# Redesigning a nanobody against a DUF2789 domain-containing protein

Target, a DUF2789 domain-containing protein from Pseudomonadota: MNTTQPHFAALFAQLGLPDDDQSIAEFLHKHRSMAQDMRLAEAPYWSASQAAFLREALSQDAEWALVVDQLSKALEAPEASRP

Starting nanobody, numbered sequentially along its chain: EVQLVESGGGLVQPGGSLRLSCAASGFTFLFYFMYWVRQAPGKGLEWVATINALGLFTYYVDSVKGRFTISRDNAKKSLYLQMNSLRAEDTAVYYCARPKSSLSPSYYFSGDFYYRGQGTLVTVSS

Predicted complex (target, then binder):
Amino acid sequence: MNTTQPHFAALFAQLGLPDDDQSIAEFLHKHRSMAQDMRLAEAPYWSASQAAFLREALSQDAEWALVVDQLSKALEAPEASRP
Amino acid sequence: EVQLVESGGGLVQPGGSLRLSCAASGFTFLFYFMYWVRQAPGKGLEWVATINALGLFTYYVDSVKGRFTISRDNAKKSLYLQMNSLRAEDTAVYYCARPKSSLSPSYYFSGDFYYRGQGTLVTVSS
Repeated sequence: MNTTQPHFAALFAQLGLPDDDQSIAEFLHKHRSMAQDMRLAEAPYWSASQAAFLREALSQDAEWALVVDQLSKALEAPEASRP
Repeated sequence: EVQLVESGGGLVQPGGSLRLSCAASGFTFLFYFMYWVRQAPGKGLEWVATINALGLFTYYVDSVKGRFTISRDNAKKSLYLQMNSLRAEDTAVYYCARPKSSLSPSYYFSGDFYYRGQGTLVTVSS
């Protein structure tokens, strides 16, 4: 499944993660079971510097804030959704 | 205003070492891939090294691999280039560079879309 946010590759590259479409899809699949109420930057799989990047993006930059918010939404949505 | 100020250049013998620094201001340093590029006398700009925002991925032109190390300190808004085992062909003005957009990272520098400082001269001479 392709990502729906055109800048996910840029975000993953900035975070130091593999940024190809397959790696992004695997990341989304791996972490979609996270609790729905958890803020993205508080997830246990980020390093301290990655979490700081995500917080700063949300507070300092409207375009990065959009990209980070779309990642959070992608992680909350199951790949095969159910009502 | 975007400002990049390079320092640390000087005269060094072949085999010697120098560490270059770049102080950044006027933008949110954390969000940008950063680059070192150089220009030897009478030559065009040559890409040297790239580092991602968090300093976790680094990339180098083949001629400097194993000798040069790019690093950054995001708290100090600073970019560094440690240059070891210097050779005469490393003689150049060295520039730090920032791409125009943080949303379009590139492993390799494209000369059309960047800001750079005034540069710092490195001379390697026996």

Every structure and every effect on binding described here comes from computation, not from experiment.

## Step 1: F31Q

Problem. The binder's Phe31, in CDR1, lies against target Phe53, Glu56, Ala57, Gln60, Asp61 and Trp64, and its backbone hydrogen-bonds to target Gln14. Is F31Q predicted to benefit engagement of the target?

Solution. No, it is predicted to be detrimental, and Phe31 stays. No reliable complex emerges. Polar glutamine is probably a poor substitute for a hydrophobic side chain beside the target's aromatic rings.

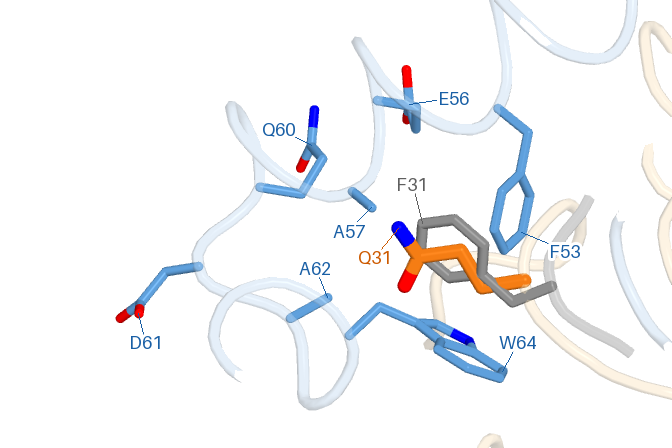
F31Q, with the old side chain gray, the new one orange, and target residues including Phe53 and Trp64 blue. These views use one predicted model apiece and draw its polar contacts as dashes; the description keeps to bonds found in a majority of the models.

## Step 2: F31L

Problem. Leucine replaces the same ring beside target Phe53 and Trp64. True or false: F31L makes the nanobody a weaker predicted binder.

Solution. False; its computed binding barely shifts, and the current lead stands. Leu31 keeps the backbone bond and touches target Phe53, Glu56 and Ala57, though not Gln60, Asp61 or Trp64. Binder Ser102 gains a hydrogen bond to target Asp61. Position 31 apparently needs hydrophobicity more than aromaticity.

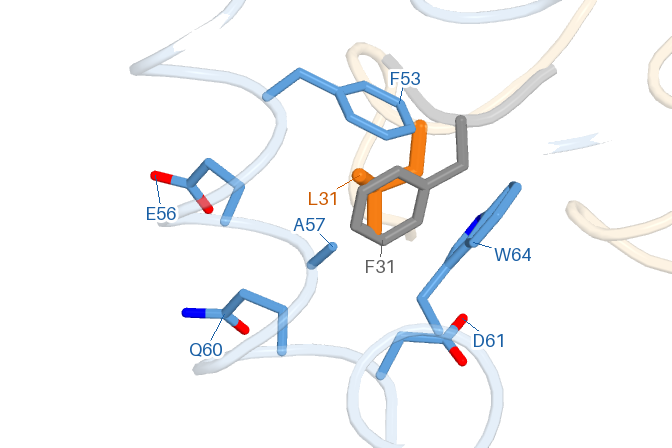
F31L beside target Phe53, Glu56, Ala57 and Trp64.

## Step 3: L54P, F57I and S102G

Problem. In CDR2, Leu54 contacts target Gln14, Leu15, Ser49, Gln50 and Phe53, while Phe57 covers target Gly16 and Leu17. In CDR3, Ser102 hydrogen-bonds to target Gln14 and Trp64. Do L54P, F57I and S102G together weaken or strengthen the modelled grip?

Solution. They weaken it and are dropped. The binder's placement becomes uncertain. Proline may distort one loop and glycine loosen the other, but no single change can be blamed.

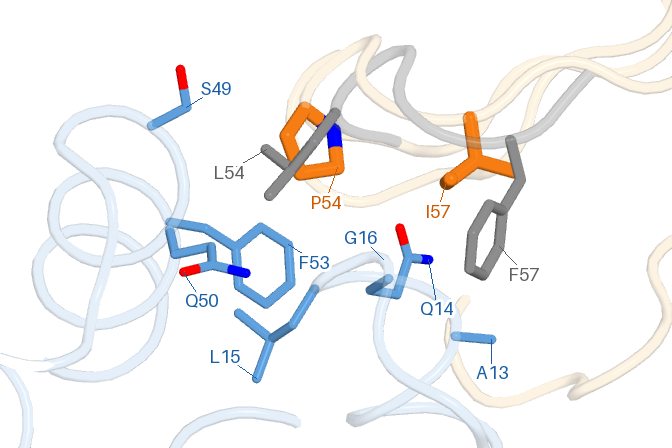
L54P and F57I with target Gln14, Leu15, Gly16 and Phe53.

## Step 4: A53Y

Problem. The binder's Ala53, in CDR2, nestles against target Gln14 and Phe53, bonding to the former through its backbone. What does A53Y do to predicted affinity?

Solution. It lowers it, so alanine remains. There is no dependable structure to inspect, but tyrosine is probably too large for such a close approach.

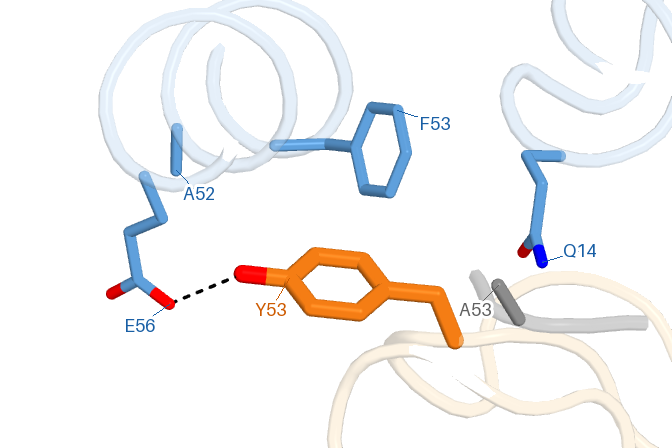
A53Y near target Gln14, Ala52, Phe53 and Glu56.

## Step 5: F57R

Problem. The binder's Phe57 rests on a target loop at Gly16 and Leu17. Is the F57R variant expected to bind more tightly or more loosely than the current lead?

Solution. More tightly, by prediction, and it becomes the current lead. Arg57 touches target Gly16 and hydrogen-bonds to its backbone. Exposed loop backbone plausibly favors a long hydrogen-bond donor over a nonpolar ring.

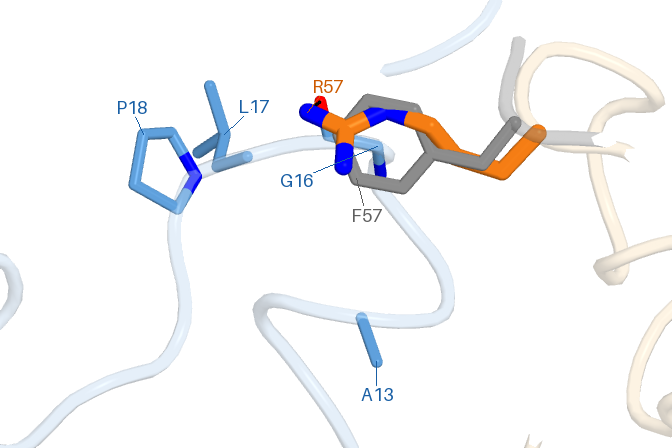
F57R beside target Ala13, Gly16, Leu17 and Pro18.

## Step 6: Y32T, F33W and N52D

Problem. In CDR1, Tyr32 grazes target Gln14, and Phe33 leans on target Ala13 and Gln14. Asn52, in CDR2, hydrogen-bonds to the backbone of both. Would Y32T, F33W and N52D together be predicted to mature affinity?

Solution. No, they sharply erode computed affinity and are discarded. No trustworthy binding mode remains. Aspartate cannot donate hydrogen bonds as asparagine does, and tryptophan may crowd the target helix, though the effects cannot be separated.

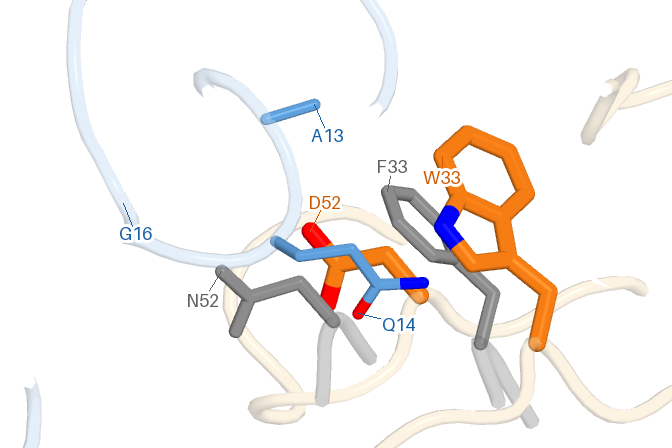
F33W and N52D with target Ala13, Gln14 and Gly16.

## Step 7: L103V

Problem. Leu103, in CDR3, reaches target His7, Glu63 and Trp64. Can L103V be regarded as beneficial for modelled engagement?

Solution. No, it is detrimental, and leucine is kept. The new contacts cannot be placed with confidence. Shorter and branched close to the backbone, valine may fail to reach this patch.

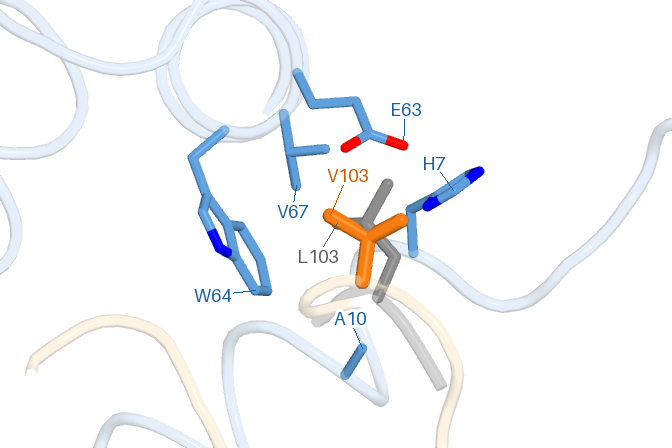
L103V near target His7, Glu63, Trp64 and Val67.

## Step 8: R57Q

Problem. The binder's Arg57 touches target Gly16 and bonds to its backbone. True or false: R57Q weakens predicted binding.

Solution. True, so Arg57 stays. Gln57 still touches Gly16, but the hydrogen bond is gone. Glutamine can also donate hydrogen bonds, so arginine's reach or charge probably matters.

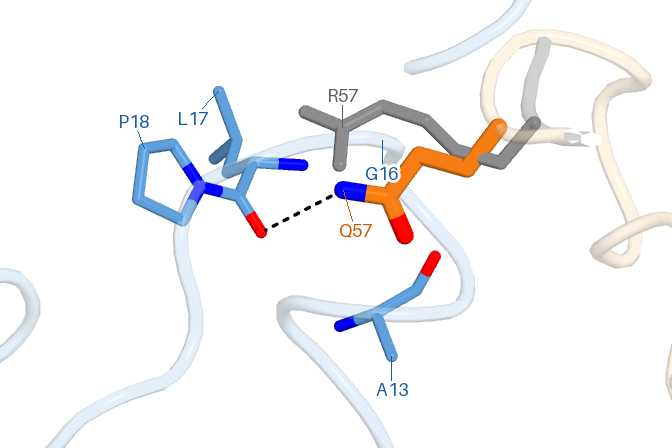
R57Q beside target Gly16, Leu17 and Pro18.

## Step 9: F31L, S102H and Y108E

Problem. Binder Phe31 occupies the patch around target Phe53 and Trp64. Binder Ser102 bonds to target Gln14 and Trp64, while Tyr108, also in CDR3, has no lasting contact. Do F31L, S102H and Y108E weaken or strengthen the predicted grip?

Solution. They strengthen it, and all are carried forward. Leu31 fills the same patch, its backbone now bonding to target Trp64 instead of Gln14. His102 hydrogen-bonds to target Asp61 and Trp64 and, through its backbone, to Glu63, which binder Ser101 also engages. Glu108 finds no stable partner. The new polar network may outweigh the packing lost by binder Leu103 and Pro105, but this step isolates no change.

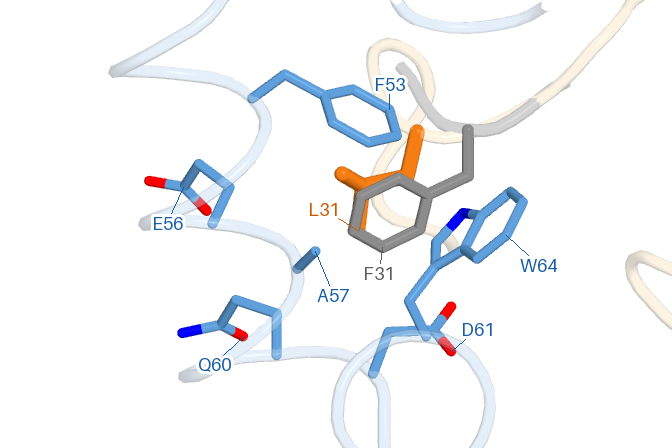
F31L among target Phe53, Ala57, Asp61 and Trp64.

## Step 10: F33A, H102R and S106N

Problem. Binder Phe33 contacts target Ala13 and Gln14, and binder His102 bonds to target Asp61, Glu63 and Trp64. Ser106, in CDR3, makes no persistent contact. What do F33A, H102R and S106N do to computed affinity?

Solution. They leave it about unchanged and are not adopted. Ala33 only brushes target Gln14, Arg102 forms salt bridges with target Asp61 and Glu63, and Asn106 stays unengaged. Binder Ser101 loses its hydrogen bond. The changes could each be neutral, or could cancel.

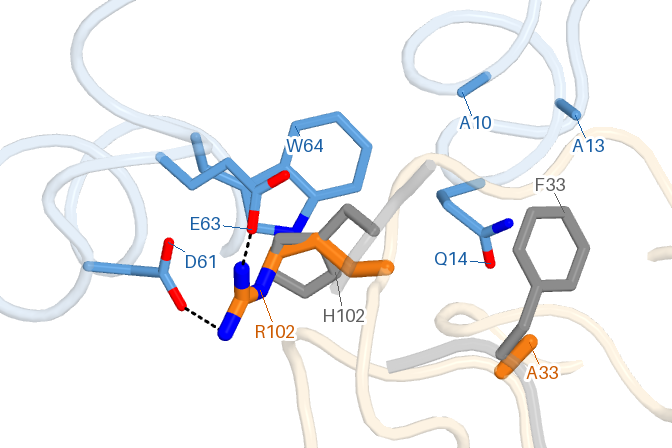
H102R and F33A with target Ala13, Gln14, Asp61 and Glu63.

## Step 11: L31F

Problem. Binder Leu31 touches target Phe53, Glu56, Ala57, Asp61 and Trp64, with a backbone bond to the last. Should the L31F variant be expected to bind more tightly or more loosely than the current lead?

Solution. More loosely in the model, so Leu31 remains. Phe31 returns its backbone bond to target Gln14, and binder Ser101 and His102 lose their bonds to target Glu63. Although the two residues tied in step 2, leucine seems to accommodate the new CDR3 network better.

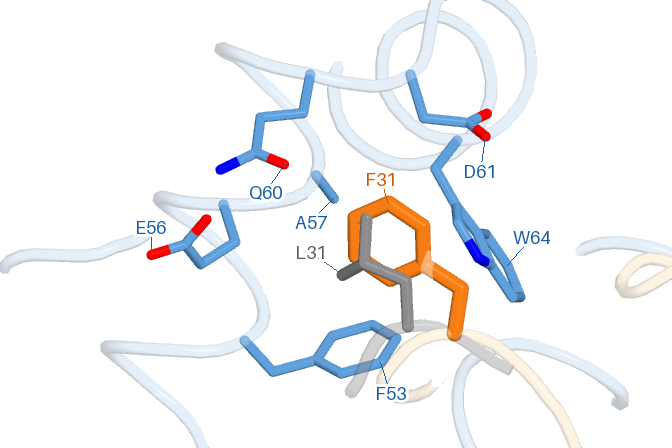
L31F beside target Phe53, Gln60, Asp61 and Trp64.

## Step 12: L30Y, L31F and S101A

Problem. In CDR1, Leu30 shares target Phe53 and Glu56 with its neighbor Leu31. In CDR3, Ser101 bonds to target Glu63. Would L30Y, L31F and S101A count as affinity-maturing in the model?

Solution. No, predicted affinity falls steeply, and the current lead is retained. No convincing complex forms. L31F is already unfavorable alone, alanine removes a bonding hydroxyl, and tyrosine may add crowding, but their shares are unknown.

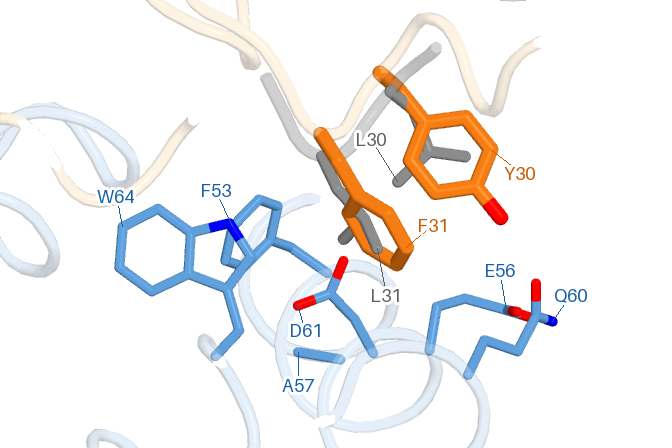
L31F and L30Y near target Phe53, Glu56 and Trp64.

## Step 13: S101N

Problem. The binder's Ser101 hydrogen-bonds to target Glu63. Is S101N beneficial for predicted engagement?

Solution. No, it is detrimental, and serine stays. Asn101 holds no steady contact, and binder His102 loses its backbone bond to target Glu63. Despite extra packing elsewhere, the larger amide seems to fit this network less well than a small hydroxyl.

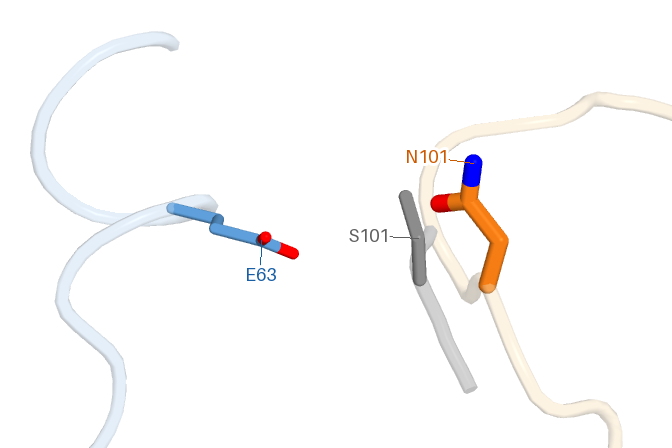
S101N beside target Glu63.

## Step 14: H102R

Problem. The binder's His102 bonds to target Asp61, Glu63 and Trp64. True or false: H102R alone gives a weaker predicted binder.

Solution. True, and histidine is kept. Arg102 makes salt bridges with target Asp61 and Glu63, but the hydrogen bond to Trp64 disappears, as does the one from binder Ser101. Hydrogen-bond geometry appears to matter more here than complementary charge.

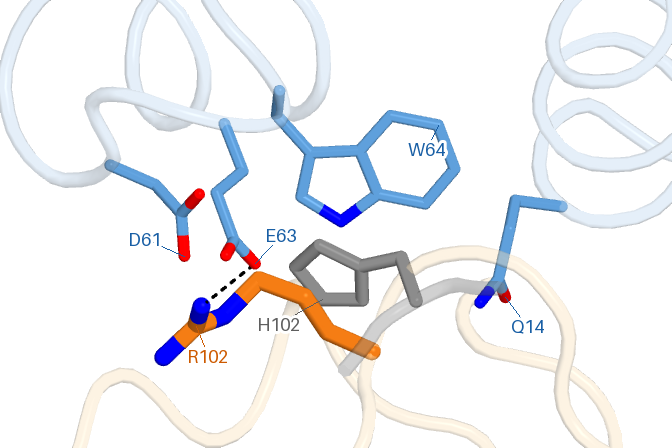
H102R with target Gln14, Asp61, Glu63 and Trp64.

## Step 15: F33A

Problem. The binder's Phe33 presses on target Ala13 and Gln14. Does F33A alone weaken or strengthen the modelled grip?

Solution. It strengthens it greatly, and this variant becomes the current lead. Ala33 scarcely reaches Gln14 and no new contacts appear, so contacts do not explain the gain. Removing the ring may relieve crowding. In step 10, H102R probably helped mask this benefit.

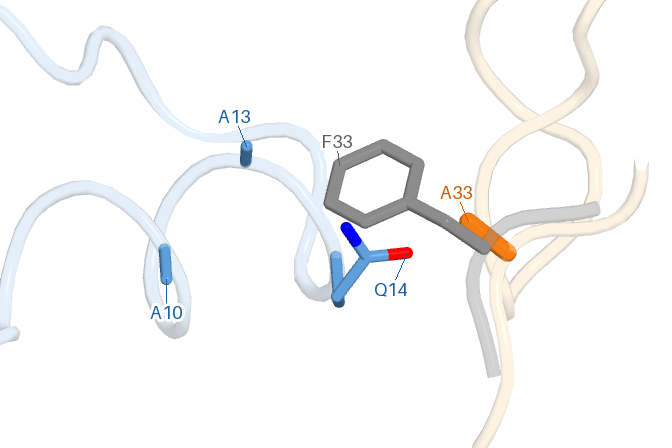
F33A near target Ala10, Ala13 and Gln14.

## Step 16: R57N

Problem. Binder Arg57 now lies on target Gly16 and bonds to the backbone of target Leu17. What does R57N do to predicted affinity?

Solution. It leaves it essentially unchanged, so Arg57 remains. Asn57 merely skims target Ala13 and Gly16. The backbone bond thus seems dispensable in this design, and the contacts do not explain why asparagine is tolerated when glutamine earlier is not.

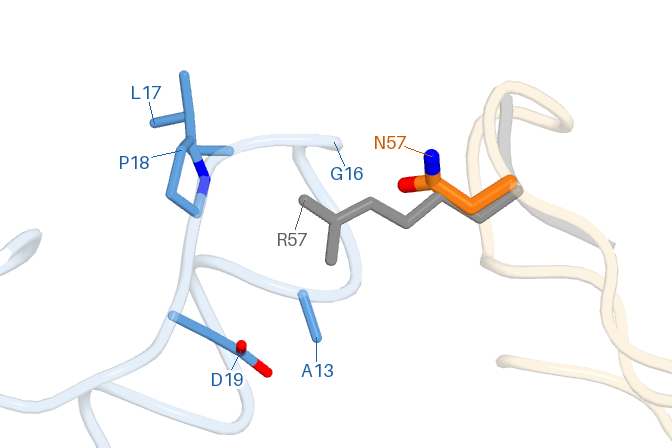
R57N beside target Ala13, Gly16, Leu17 and Asp19.

## Step 17: L31F, A33Y and H102P

Problem. Binder Leu31 sits against target Phe53 and Trp64, binder Ala33 grazes target Gln14, and binder His102 bonds to target Asp61, Glu63 and Trp64. With L31F, A33Y and H102P, is predicted binding tighter or looser than the current lead's?

Solution. Far looser, and the changes are rejected. Phe31 lacks the contact with target Asp61, Tyr33 meets target Gln14, and Pro102 only touches target Trp64. Binder Ser101 also loses its bond. Dismantling the polar network and restoring CDR1 bulk may both contribute.

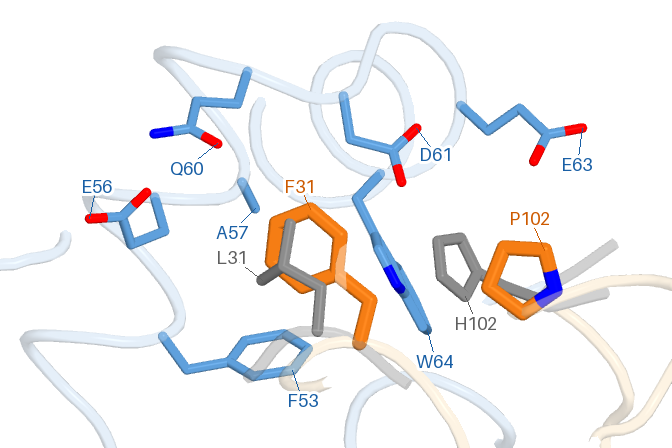
L31F and H102P with target Phe53, Asp61, Glu63 and Trp64.

## Step 18: H102Y

Problem. Binder His102 lies against target Glu63 and Trp64, bonding to both and to Asp61. Would H102Y be considered an affinity-maturing change in the model?

Solution. No, it severely erodes predicted affinity, and histidine stays. Tyr102 spreads across target His7, Ala10, Glu63, Trp64 and Val67 but makes no hydrogen bonds to them. Broader packing apparently cannot replace histidine's polar fit.

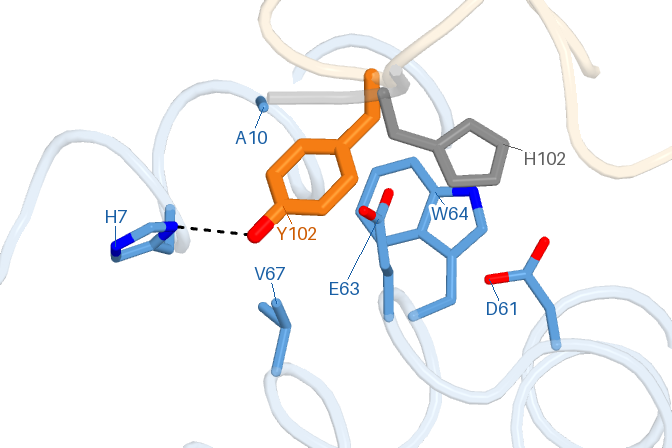
H102Y among target His7, Ala10, Glu63, Trp64 and Val67.

## The resulting design

The best design carries F31L, F33A, F57R, S102H and Y108E. It is predicted to bind far better than the starting nanobody, with a confidently modelled interface.

Final sequence: EVQLVESGGGLVQPGGSLRLSCAASGFTFLLYAMYWVRQAPGKGLEWVATINALGLRTYYVDSVKGRFTISRDNAKKSLYLQMNSLRAEDTAVYYCARPKSHLSPSYEFSGDFYYRGQGTLVTVSS

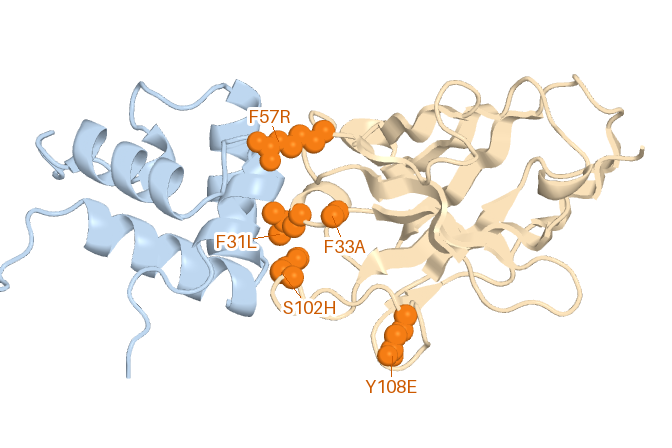
The whole final complex, with the target pale blue, the binder pale orange and side chains that differ from the start as orange spheres.

## What this target wants from a binder

The predictions favor hydrophobic side chains around target Phe53 and Trp64, supplied by binder leucines 30, 31, 54 and 103. Beside them, binder Ser101 and His102 provide closely fitted hydrogen bonds to the patch formed by target Asp61, Glu63 and Trp64, with binder Tyr32 also bonding to Asp61. This network fares better with leucine than phenylalanine at binder position 31.

Near target Gln14, the predictions favor small side chains, with alanine at binder positions 33 and 53, while binder Asn52 bonds to the target backbone. Binder position 57 accepts arginine or asparagine. Glu108 is never tested alone and has no demonstrated role.

The changes to avoid, by prediction, are aromatic bulk at binder positions 33 and 53, glutamine at 31 or 57, valine at 103, and replacements at 101 or 102 that give up hydrogen bonds, even in exchange for salt bridges or wider packing.